How can one antibody hold an exposed hydrophobic patch while also satisfying the charges around it? This mostly helical site on a carboxymuconolactone decarboxylase-like domain-containing protein sets proline, phenylalanine, methionine and leucine among lysines and carboxylates, which are costly to bury without partners. All structures and binding changes here are computed, and none is confirmed by measurement.

Target sequence: MKLSSSFESFAKDAPEHQQAFGQLVKTWGDLSALEDKTNHLSYLAVLAATGKTSGIPFHVMLAKKSGASRQEVISAILIGLPAVGNEIINALPIAVEAYDVNESLNS

Starting antibody Fv: VH: QVQLVQSGAEVKKPGASVKVSCKAFGYTFTNYLIHWVRQAPGQGLEWVGWINAKYGVINYAQKFQGRVTMTRDTSISTAYMELSRLRSDDTAVYYCAREDFNKLGLDIWGQGTMVTVSS VL: DIQMTQSPSSVSASVGDRVTIACRASESIDNFLNWYQQRPGKAPQLLIYAAVHLESGVPSRFSGSGSGTDFTLTINSLQPEDFATYYCQQMFSTPETFGGGTKLEIK

Predicted complex (target, then binder):
């Protein structure tokens, strides 16, 4: 039996909800007083702290495009560790893998 | 009235260089990435690279490494792409397009600049 | 480099029809897939970003689906202005690559 990803189910079974969610994310970023790099790094900290790891690749890519270094992404993922504990480390491999996808270019 | 306006068409000989400009209007230039994408006559789209307008960080397609230079001048909200050692297969329309840092995708495109390389 | 294969390369359809265009990546690109419409002589225009999210101002008859390697653009109830060439694009890794295009023509 083939399994559908949660992204496909969201888009297929609740397309208007998914559209509204995408608009919310876009709007929240546009309204933020933070610079784009800071926005994405802050968002990564929240994703890591809450265990919502499926959004990490998206925000890592945009953080990197906004000028974030590999170490800044690592720091954003880990900054919440004293507050929420060791499980935050589970987000680290996902983040560094997403950052490293394009590392072989631009030298 | 967000728009990107590119410099005019160029005709060049093989071996020459071309520099295409892309001026931004109606938005804060330094808040976006600028991509360059080309399209040979009758063909599809080919990515050349991007530049972060704020920091000047670049990322070029390896195919163009060593021949392309992307720069910007934030004081006039303008991005540039220079392609050197031109060959006939560089004949294409060159587009600039911006990327929003709060989503993926190229949401605003310039009108395109035709670069013709002929002997 | 990640190859993006679009199918079909062209399709003929009538106003009111439902059309589906496929895009396949040679390796997983997560949801880092965009769709563009290009009218003859014009620059491309963004329709869908992150596989499923409708760009602001794009009619709701357009929808995107898929993740990983297999993606679909669907146009419900074609309108005269929808006759154009459609491209997918991956932004997962550099070089960013486009599909070969699908030309949608009046039947």
């Amino acid at each position: 039996m083939k399994l559908s990803s949660s992204f496909e189910s969201f888009a297929k079974d609740a397309p208007e909800h998914q559209q509204a969610f995408g608009q919310l994310v876009k709007t929240w970023g546009d309204l933020s007083a933070l610079e784009d790099k800071t926005n994405h790094l802050s968002y990564l900290a929240v994703l890591a702290a809450t265990g919502k790891t499926s959004g990490i690749p998206f925000h890592v890519m945009l953080a990197k495009k906004s000028g974030a270094s590999r170490q800044e992404v690592i720091s954003a993922i880990l900054i919440g560790l004293p507050a929420v504990g060791n499980e935050i480390i589970n987000a680290l491999p996902i983040a560094v893998e997403a950052y490293d996808v394009n590392e072989s270019l631009n030298s | 009235q967000v728009q990107l306006v590119q410099s005019g068409a160029e005709v060049k000989k093989p071996g020459a260089s071309v520099k295409v400009s892309c001026k931004a209007f109606g938005y804060t230039f330094t808040n976006y990435l600028i991509h360059w994408v080309r399209q040979a006559p009758g063909q599809g789209l080919e990515w050349v690279g991007w530049i972060n307008a704020k920091y000047g960080v670049i990322n070029y397609a390896q195919k163009f490494q060593g021949r392309v230079t992307m720069t910007r001048d934030t004081s006039i909200s303008t991005a540039y792409m220079e392609l050197s050692r031109l060959r006939s297969d560089d004949t294409a329309v060159y587009y600039c397009a911006r990327e929003d840092f709060n989503k993926l995708g190229l949401d605003i495109w310039g009108q395109g600049t035709m670069v013709t390389v002929s002997s | 480099d990640i190859q993006m294969t679009q199918s079909p390369s062209s399709v003929s359809a009538s106003v009111g029809d439902r059309v589906t265009i496929a895009c396949r990546a040679s390796e997983s690109i997560d949801n880092f897939l965009n769709w563009y419409q290009q009218r003859p002589g014009k620059a491309p225009q963004l329709l869908i970003y992150a596989a499923v999210h409708l760009e602001s101002g794009v009619p709701s008859r357009f929808s995107g689906s898929g993740s990983g390697t297999d993606f679909t653009l669907t146009i419900n109830s074609l309108q005269p202005e929808d006759f154009a060439t459609y491209y997918c694009q991956q932004m997962f890794s550099t070089p960013e690559t486009f599909g070969g295009g699908t030309k949608l023509e009046i039947k």

H: and L: mark the binder's heavy and light chains, and unprefixed residues are the target's. Numbering is sequential along each chain. Initially, H:Leu104 rests on Phe58, Met61 and Leu62, while H:Glu99 and L:Glu96 form salt bridges with Lys65. Each trial mutates the incumbent, the best design so far.

If the binder carried H:Asn31 to Ser, H:Asp100 to Glu, H:Asn102 to Trp and L:Asp30 to Leu, would binding strengthen?

Prediction: No, it would weaken, so the starting design stays. In it, H:Asp100 pairs with Lys26 and H:Asn102 hydrogen-bonds to Asp30. The variant cannot be placed reliably, so its contacts offer no explanation.

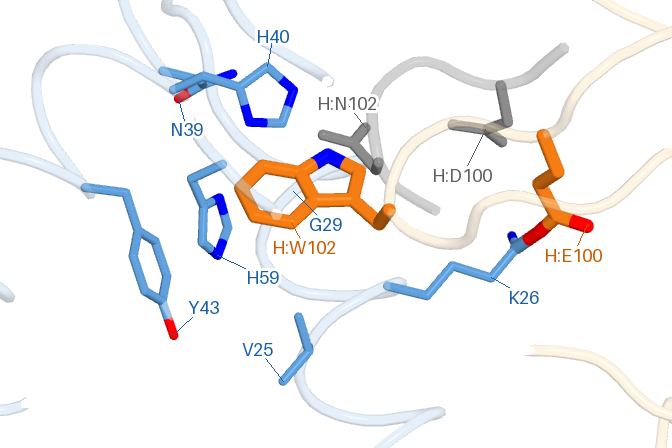
H:Asn102 to Trp and H:Asp100 to Glu near Lys26 and His40, with old side chains gray, new ones orange and target residues blue. Dashes in these pictures mark polar contacts in a single prediction; the description keeps to bonds found in a majority of the models.

Would H:Lys103 to Phe with L:Phe92 to Arg be expected to raise or lower binding?

Prediction: Raise it, most likely, and both carry forward. H:Phe103 lies against Lys26, which the lysine only grazed, plausibly replacing charge repulsion with nonpolar packing. L:Arg92 gives up packing on Val101 but keeps its backbone hydrogen bond to Asn102. Either mutation could be responsible.

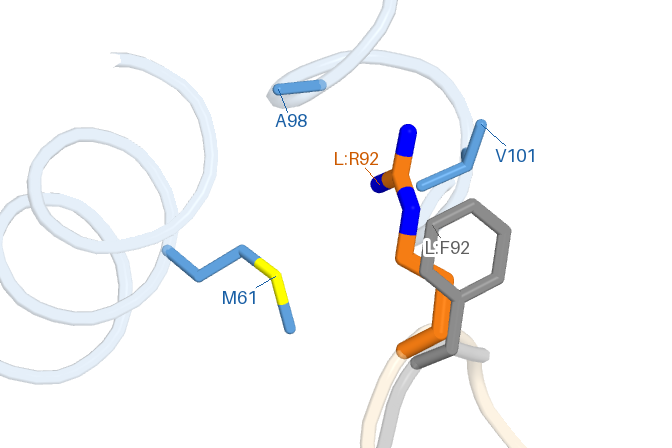
L:Phe92 to Arg beside Met61, Ala98 and Val101.

Does the variant with L:Phe32 to Met and L:His53 to Asn lose affinity?

Prediction: No, it gains affinity and becomes the incumbent. The flexible methionine keeps Pro57 and Phe58 but releases Met61. L:Asn53 meets Gln19 where histidine met Gln18, and L:Tyr49 gains a hydrogen bond to Gln23. The slimmer pair may let the light chain settle better.

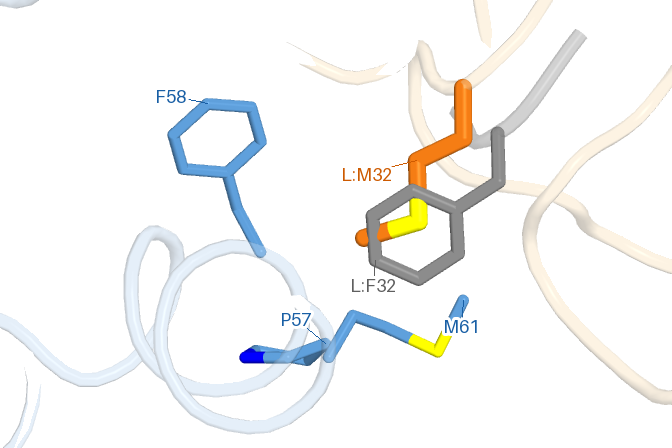
L:Phe32 to Met beside Pro57, Phe58 and Met61.

Would skipping the variant with H:Val57 to Leu, H:Phe101 to Asn, L:Asp30 to Tyr and L:Ser56 to Thr mean missing a better binder?

Prediction: Yes, it binds better, and all four are kept. L:Tyr30 packs against Pro57, which aspartate hardly reached, and aromatic rings generally suit proline. H:Asn101 sheds the phenyl ring's contacts with Asp36, Lys65 and Ser66 but retains the backbone bond to His40. The other two only brush the target. The pose also shifts, further blurring credit.

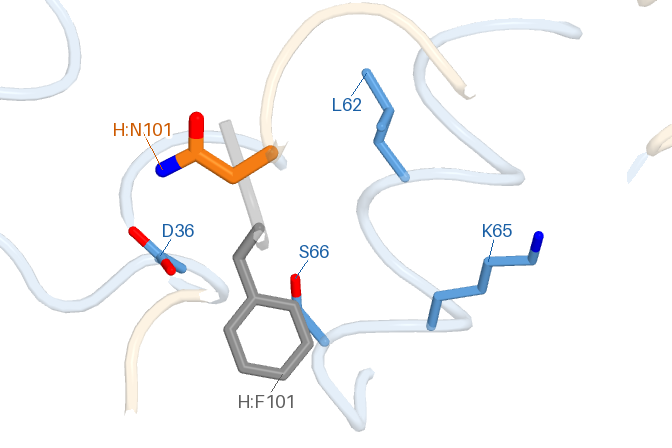
H:Phe101 to Asn near Asp36, Lys65 and Ser66.

Is affinity gained or lost with H:Asn31 to Asp, H:Trp50 to Leu and L:Asn31 to Ser?

Prediction: It is lost, and the incumbent stands. H:Asp31 brings a negative charge near Asp36, while H:Leu50 touches Leu105 instead of covering Lys65. The salt bridge and hydrogen bond to Glu35 also disappear. Repulsion and poorer packing probably share the blame, since L:Ser31 remains marginal to Phe58.

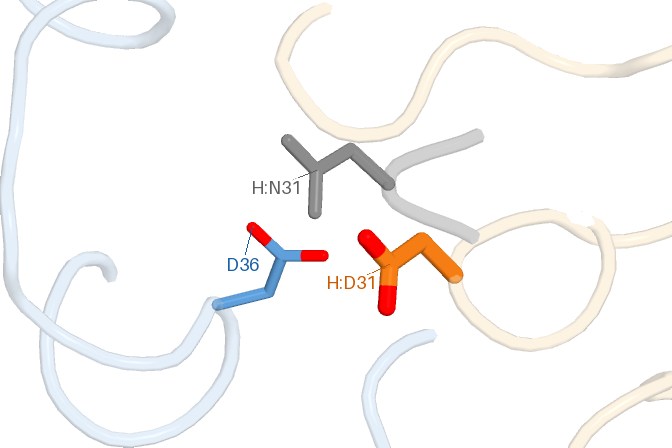
H:Asn31 to Asp beside Asp36.

If the binder carried H:Asn59 to Lys and L:Asn53 to Tyr, would binding strengthen?

Prediction: No, it would weaken, so neither is kept. Both positions go from glancing to definite contact, the lysine pairing with Glu103 and the tyrosine meeting Gln18 and Gly22. However, H:Phe103 loses Gly22 and Val25, suggesting that the new ring displaces more useful packing.

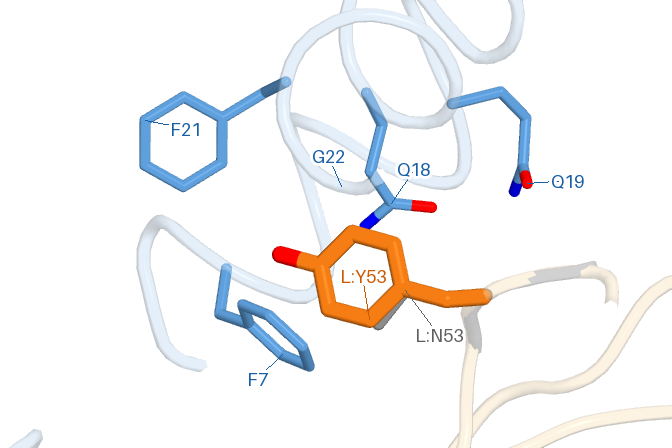
L:Asn53 to Tyr near Gln18 and Gly22, with the old binder laid onto the new pose.

Would H:Asn52 to Gln with H:Asn102 to Val raise or lower binding?

Prediction: Neither; binding is likely about unchanged, and the incumbent stays. H:Gln52 loses asparagine's hydrogen bond to the Lys65 backbone, while H:Val102 preserves contact with Val25. Either both matter little or their effects cancel.

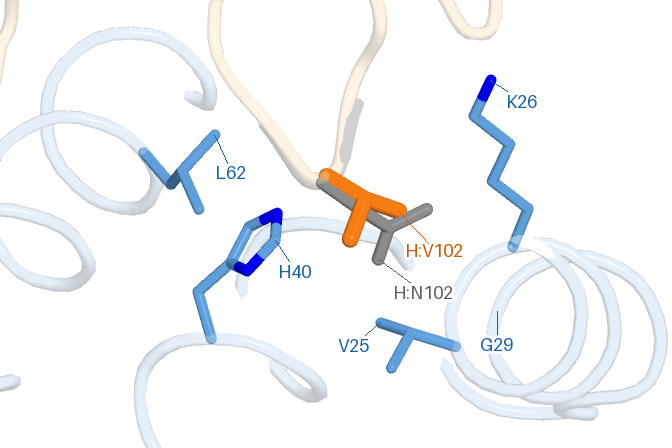
H:Asn102 to Val near Val25, Lys26 and His40.

Does the variant with H:Asn31 to His and H:Glu99 to Trp lose affinity?

Prediction: Yes, a great deal, and it is discarded. No dependable model of the complex emerges. H:Asn31 only skimmed Asp36, whereas H:Glu99 formed a salt bridge with Lys65, so replacing that charge with a bulky ring is the likelier cause.

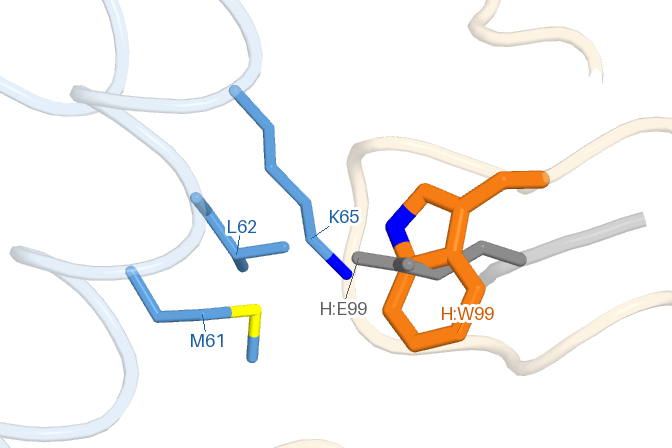
H:Glu99 to Trp near Met61, Leu62 and Lys65.

Would dropping the variant with H:Asn102 to Gly, H:Phe103 to Tyr, L:Met32 to Ile and L:Thr56 to Ser sacrifice a better binder?

Prediction: No, drop it; binding declines sharply. Glycine nearly lets go of Val25 and may loosen the loop. H:Tyr103 leaves Gly22, Val25 and Lys26 for Phe58, and the branched L:Ile32 loses Pro57 and Met61. L:Ser56 stays peripheral. Packing apparently suffers on both helical surfaces.

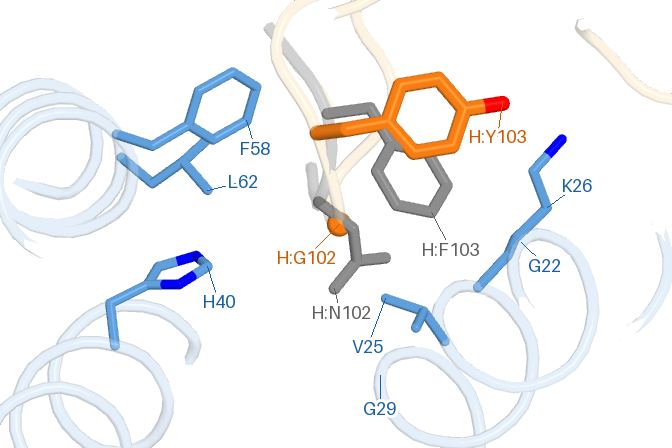
H:Phe103 to Tyr and H:Asn102 to Gly near Val25, Lys26 and Phe58.

Is affinity gained or lost with H:Asn31 to Lys and L:Tyr30 to Leu?

Prediction: It is lost, and the incumbent holds. The lysine, like asparagine, scarcely reaches Asp36. Leucine still meets Pro57 but may fit less well than a flat ring, and light-chain contacts with Phe58 and Phe7 are lost elsewhere.

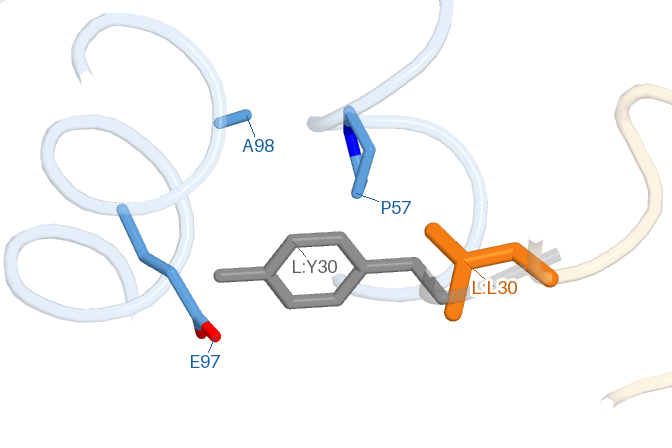
L:Tyr30 to Leu beside Pro57, Glu97 and Ala98.

If the binder carried H:Asn31 to Arg, H:Leu104 to Val and L:Ala50 to Ser, would binding strengthen?

Prediction: No, it would weaken, and none is retained. Arginine gains a salt bridge with Asp36 and bonds to the Gly29 and Asp30 backbone. Yet the shorter H:Val104 loses Leu62 and Lys65, and polar L:Ser50 withdraws from Phe58. The lost packing seems to outweigh the new polar contacts.

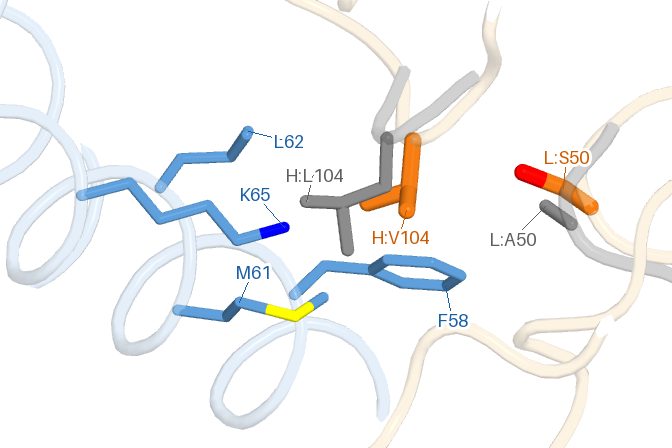
H:Leu104 to Val and L:Ala50 to Ser near Phe58, Met61 and Leu62.

Would H:Tyr32 to His, H:Asn102 to His and L:Pro95 to Ser together raise or lower binding?

Prediction: Raise it, most likely, giving a new incumbent. H:His102 keeps Val25 and extends its ring to Tyr43 and His59. L:Ser95 makes a backbone hydrogen bond to Glu103, perhaps because removing proline frees an amide, and H:Ile58 bonds to the Asn106 backbone. Together these appear to outweigh losing the bond from H:Tyr32 to Asp30.

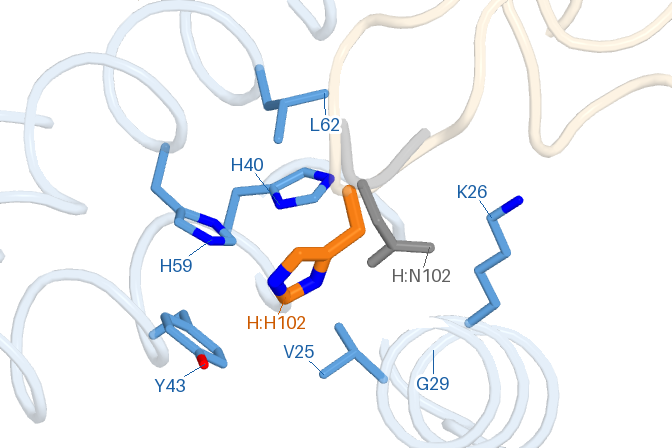
H:Asn102 to His near Val25, Tyr43 and His59.

Does the variant with H:Leu57 to Ile, H:Asp100 to Glu and H:Asn101 to Leu lose affinity?

Prediction: Yes, severely, so it is set aside. H:Leu101 adds packing against Asp36 and Lys65, but the longer H:Glu100 leaves Lys26 and approaches Asp30. The pose shifts, H:Ile57 loses Ser107, and contacts with Leu105 and Asn106 break. Repulsion and a loosened target tail may both contribute.

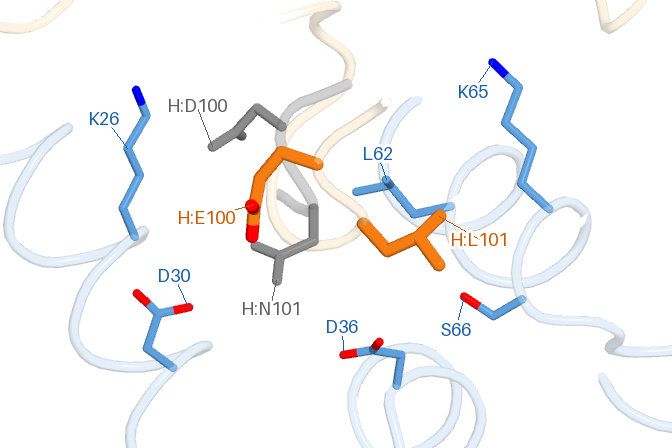
H:Asn101 to Leu and H:Asp100 to Glu near Lys26, Asp30 and Asp36.

Would omitting the variant with L:Asn31 to Asp and L:Leu54 to Asn mean missing a better binder?

Prediction: No, omit it; binding declines. L:Asp31 retreats from Phe58, plausibly because a carboxylate prefers water. L:Asn54 loses leucine's packing on Gln19 and its backbone bond to Gln18. H:His102 also slips off Tyr43 and His59.

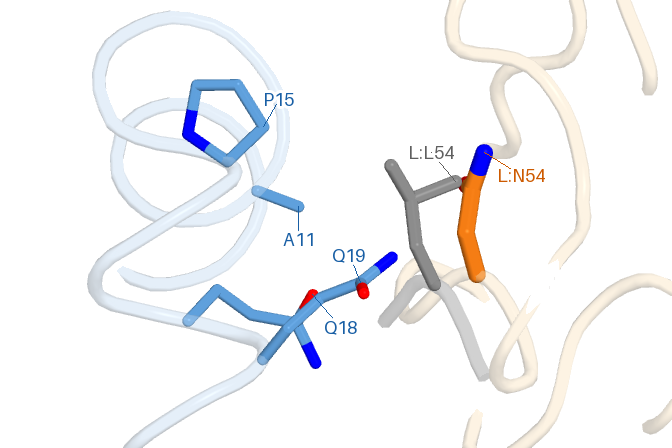
L:Leu54 to Asn near Pro15, Gln18 and Gln19.

Is affinity gained or lost with H:Phe103 to Tyr, L:Ala50 to Met and L:Leu54 to Gln?

Prediction: Much is lost, and the incumbent remains. H:Tyr103 keeps Lys26 but loses Val25, suggesting that its hydroxyl is poorly accommodated. L:Gln54 gives up the Gln18 bond and Gln19 packing. L:Met50 still meets Phe58, so any cost of its bulk is unclear.

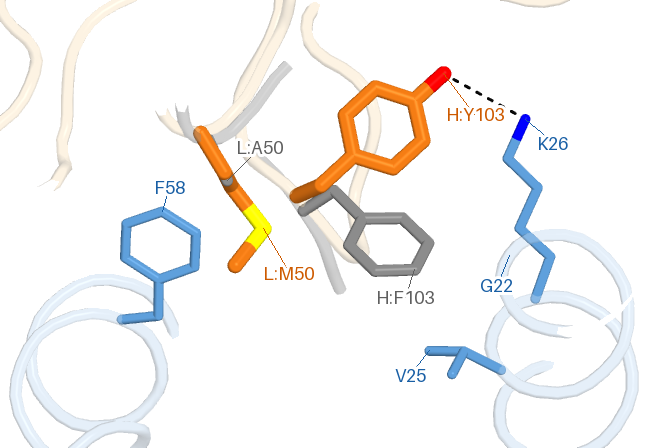
H:Phe103 to Tyr and L:Ala50 to Met near Val25, Lys26 and Phe58.

The best design combines the second, third, fourth and twelfth trials and is predicted to bind far better than the start.

Final sequence: VH: QVQLVQSGAEVKKPGASVKVSCKAFGYTFTNHLIHWVRQAPGQGLEWVGWINAKYGLINYAQKFQGRVTMTRDTSISTAYMELSRLRSDDTAVYYCAREDNHFLGLDIWGQGTMVTVSS VL: DIQMTQSPSSVSASVGDRVTIACRASESIYNMLNWYQQRPGKAPQLLIYAAVNLETGVPSRFSGSGSGTDFTLTINSLQPEDFATYYCQQMRSTSETFGGGTKLEIK

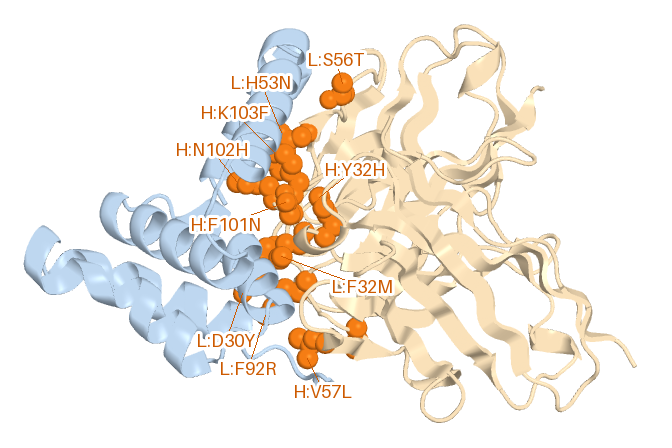
The final complex, with the target pale blue, the binder pale orange and side chains that differ from the start as orange spheres.

The predictions favor a nonpolar center with matched charges beside it. H:Leu104, L:Met32, a small L:Ala50 and an aromatic L:Tyr30 cover the patch from Pro57 to Leu62. The carboxylates of H:Glu99 and L:Glu96 pair with Lys65, L:Glu55 pairs with Lys26, and H:Lys54 with Glu35. Around Val25, the favored combination is a modest ring at H:His102 and a nonpolar one at H:Phe103. At the edges, L:Leu54 holds Gln18 and Gln19, L:Arg92 bonds to the Glu97 and Ala98 backbone, and L:Thr94, L:Ser95 and H:Ile58 secure the target's tail.

Because every trial combines mutations, lessons about single positions remain inferences. The predictions disfavor pushing carboxylates toward Asp30, Asp36 or Phe58, removing a partner of Lys65, shortening H:Leu104, and making H:Phe103 or L:Leu54 more polar. They also favor preserving existing packing over trading it for a salt bridge at the rim.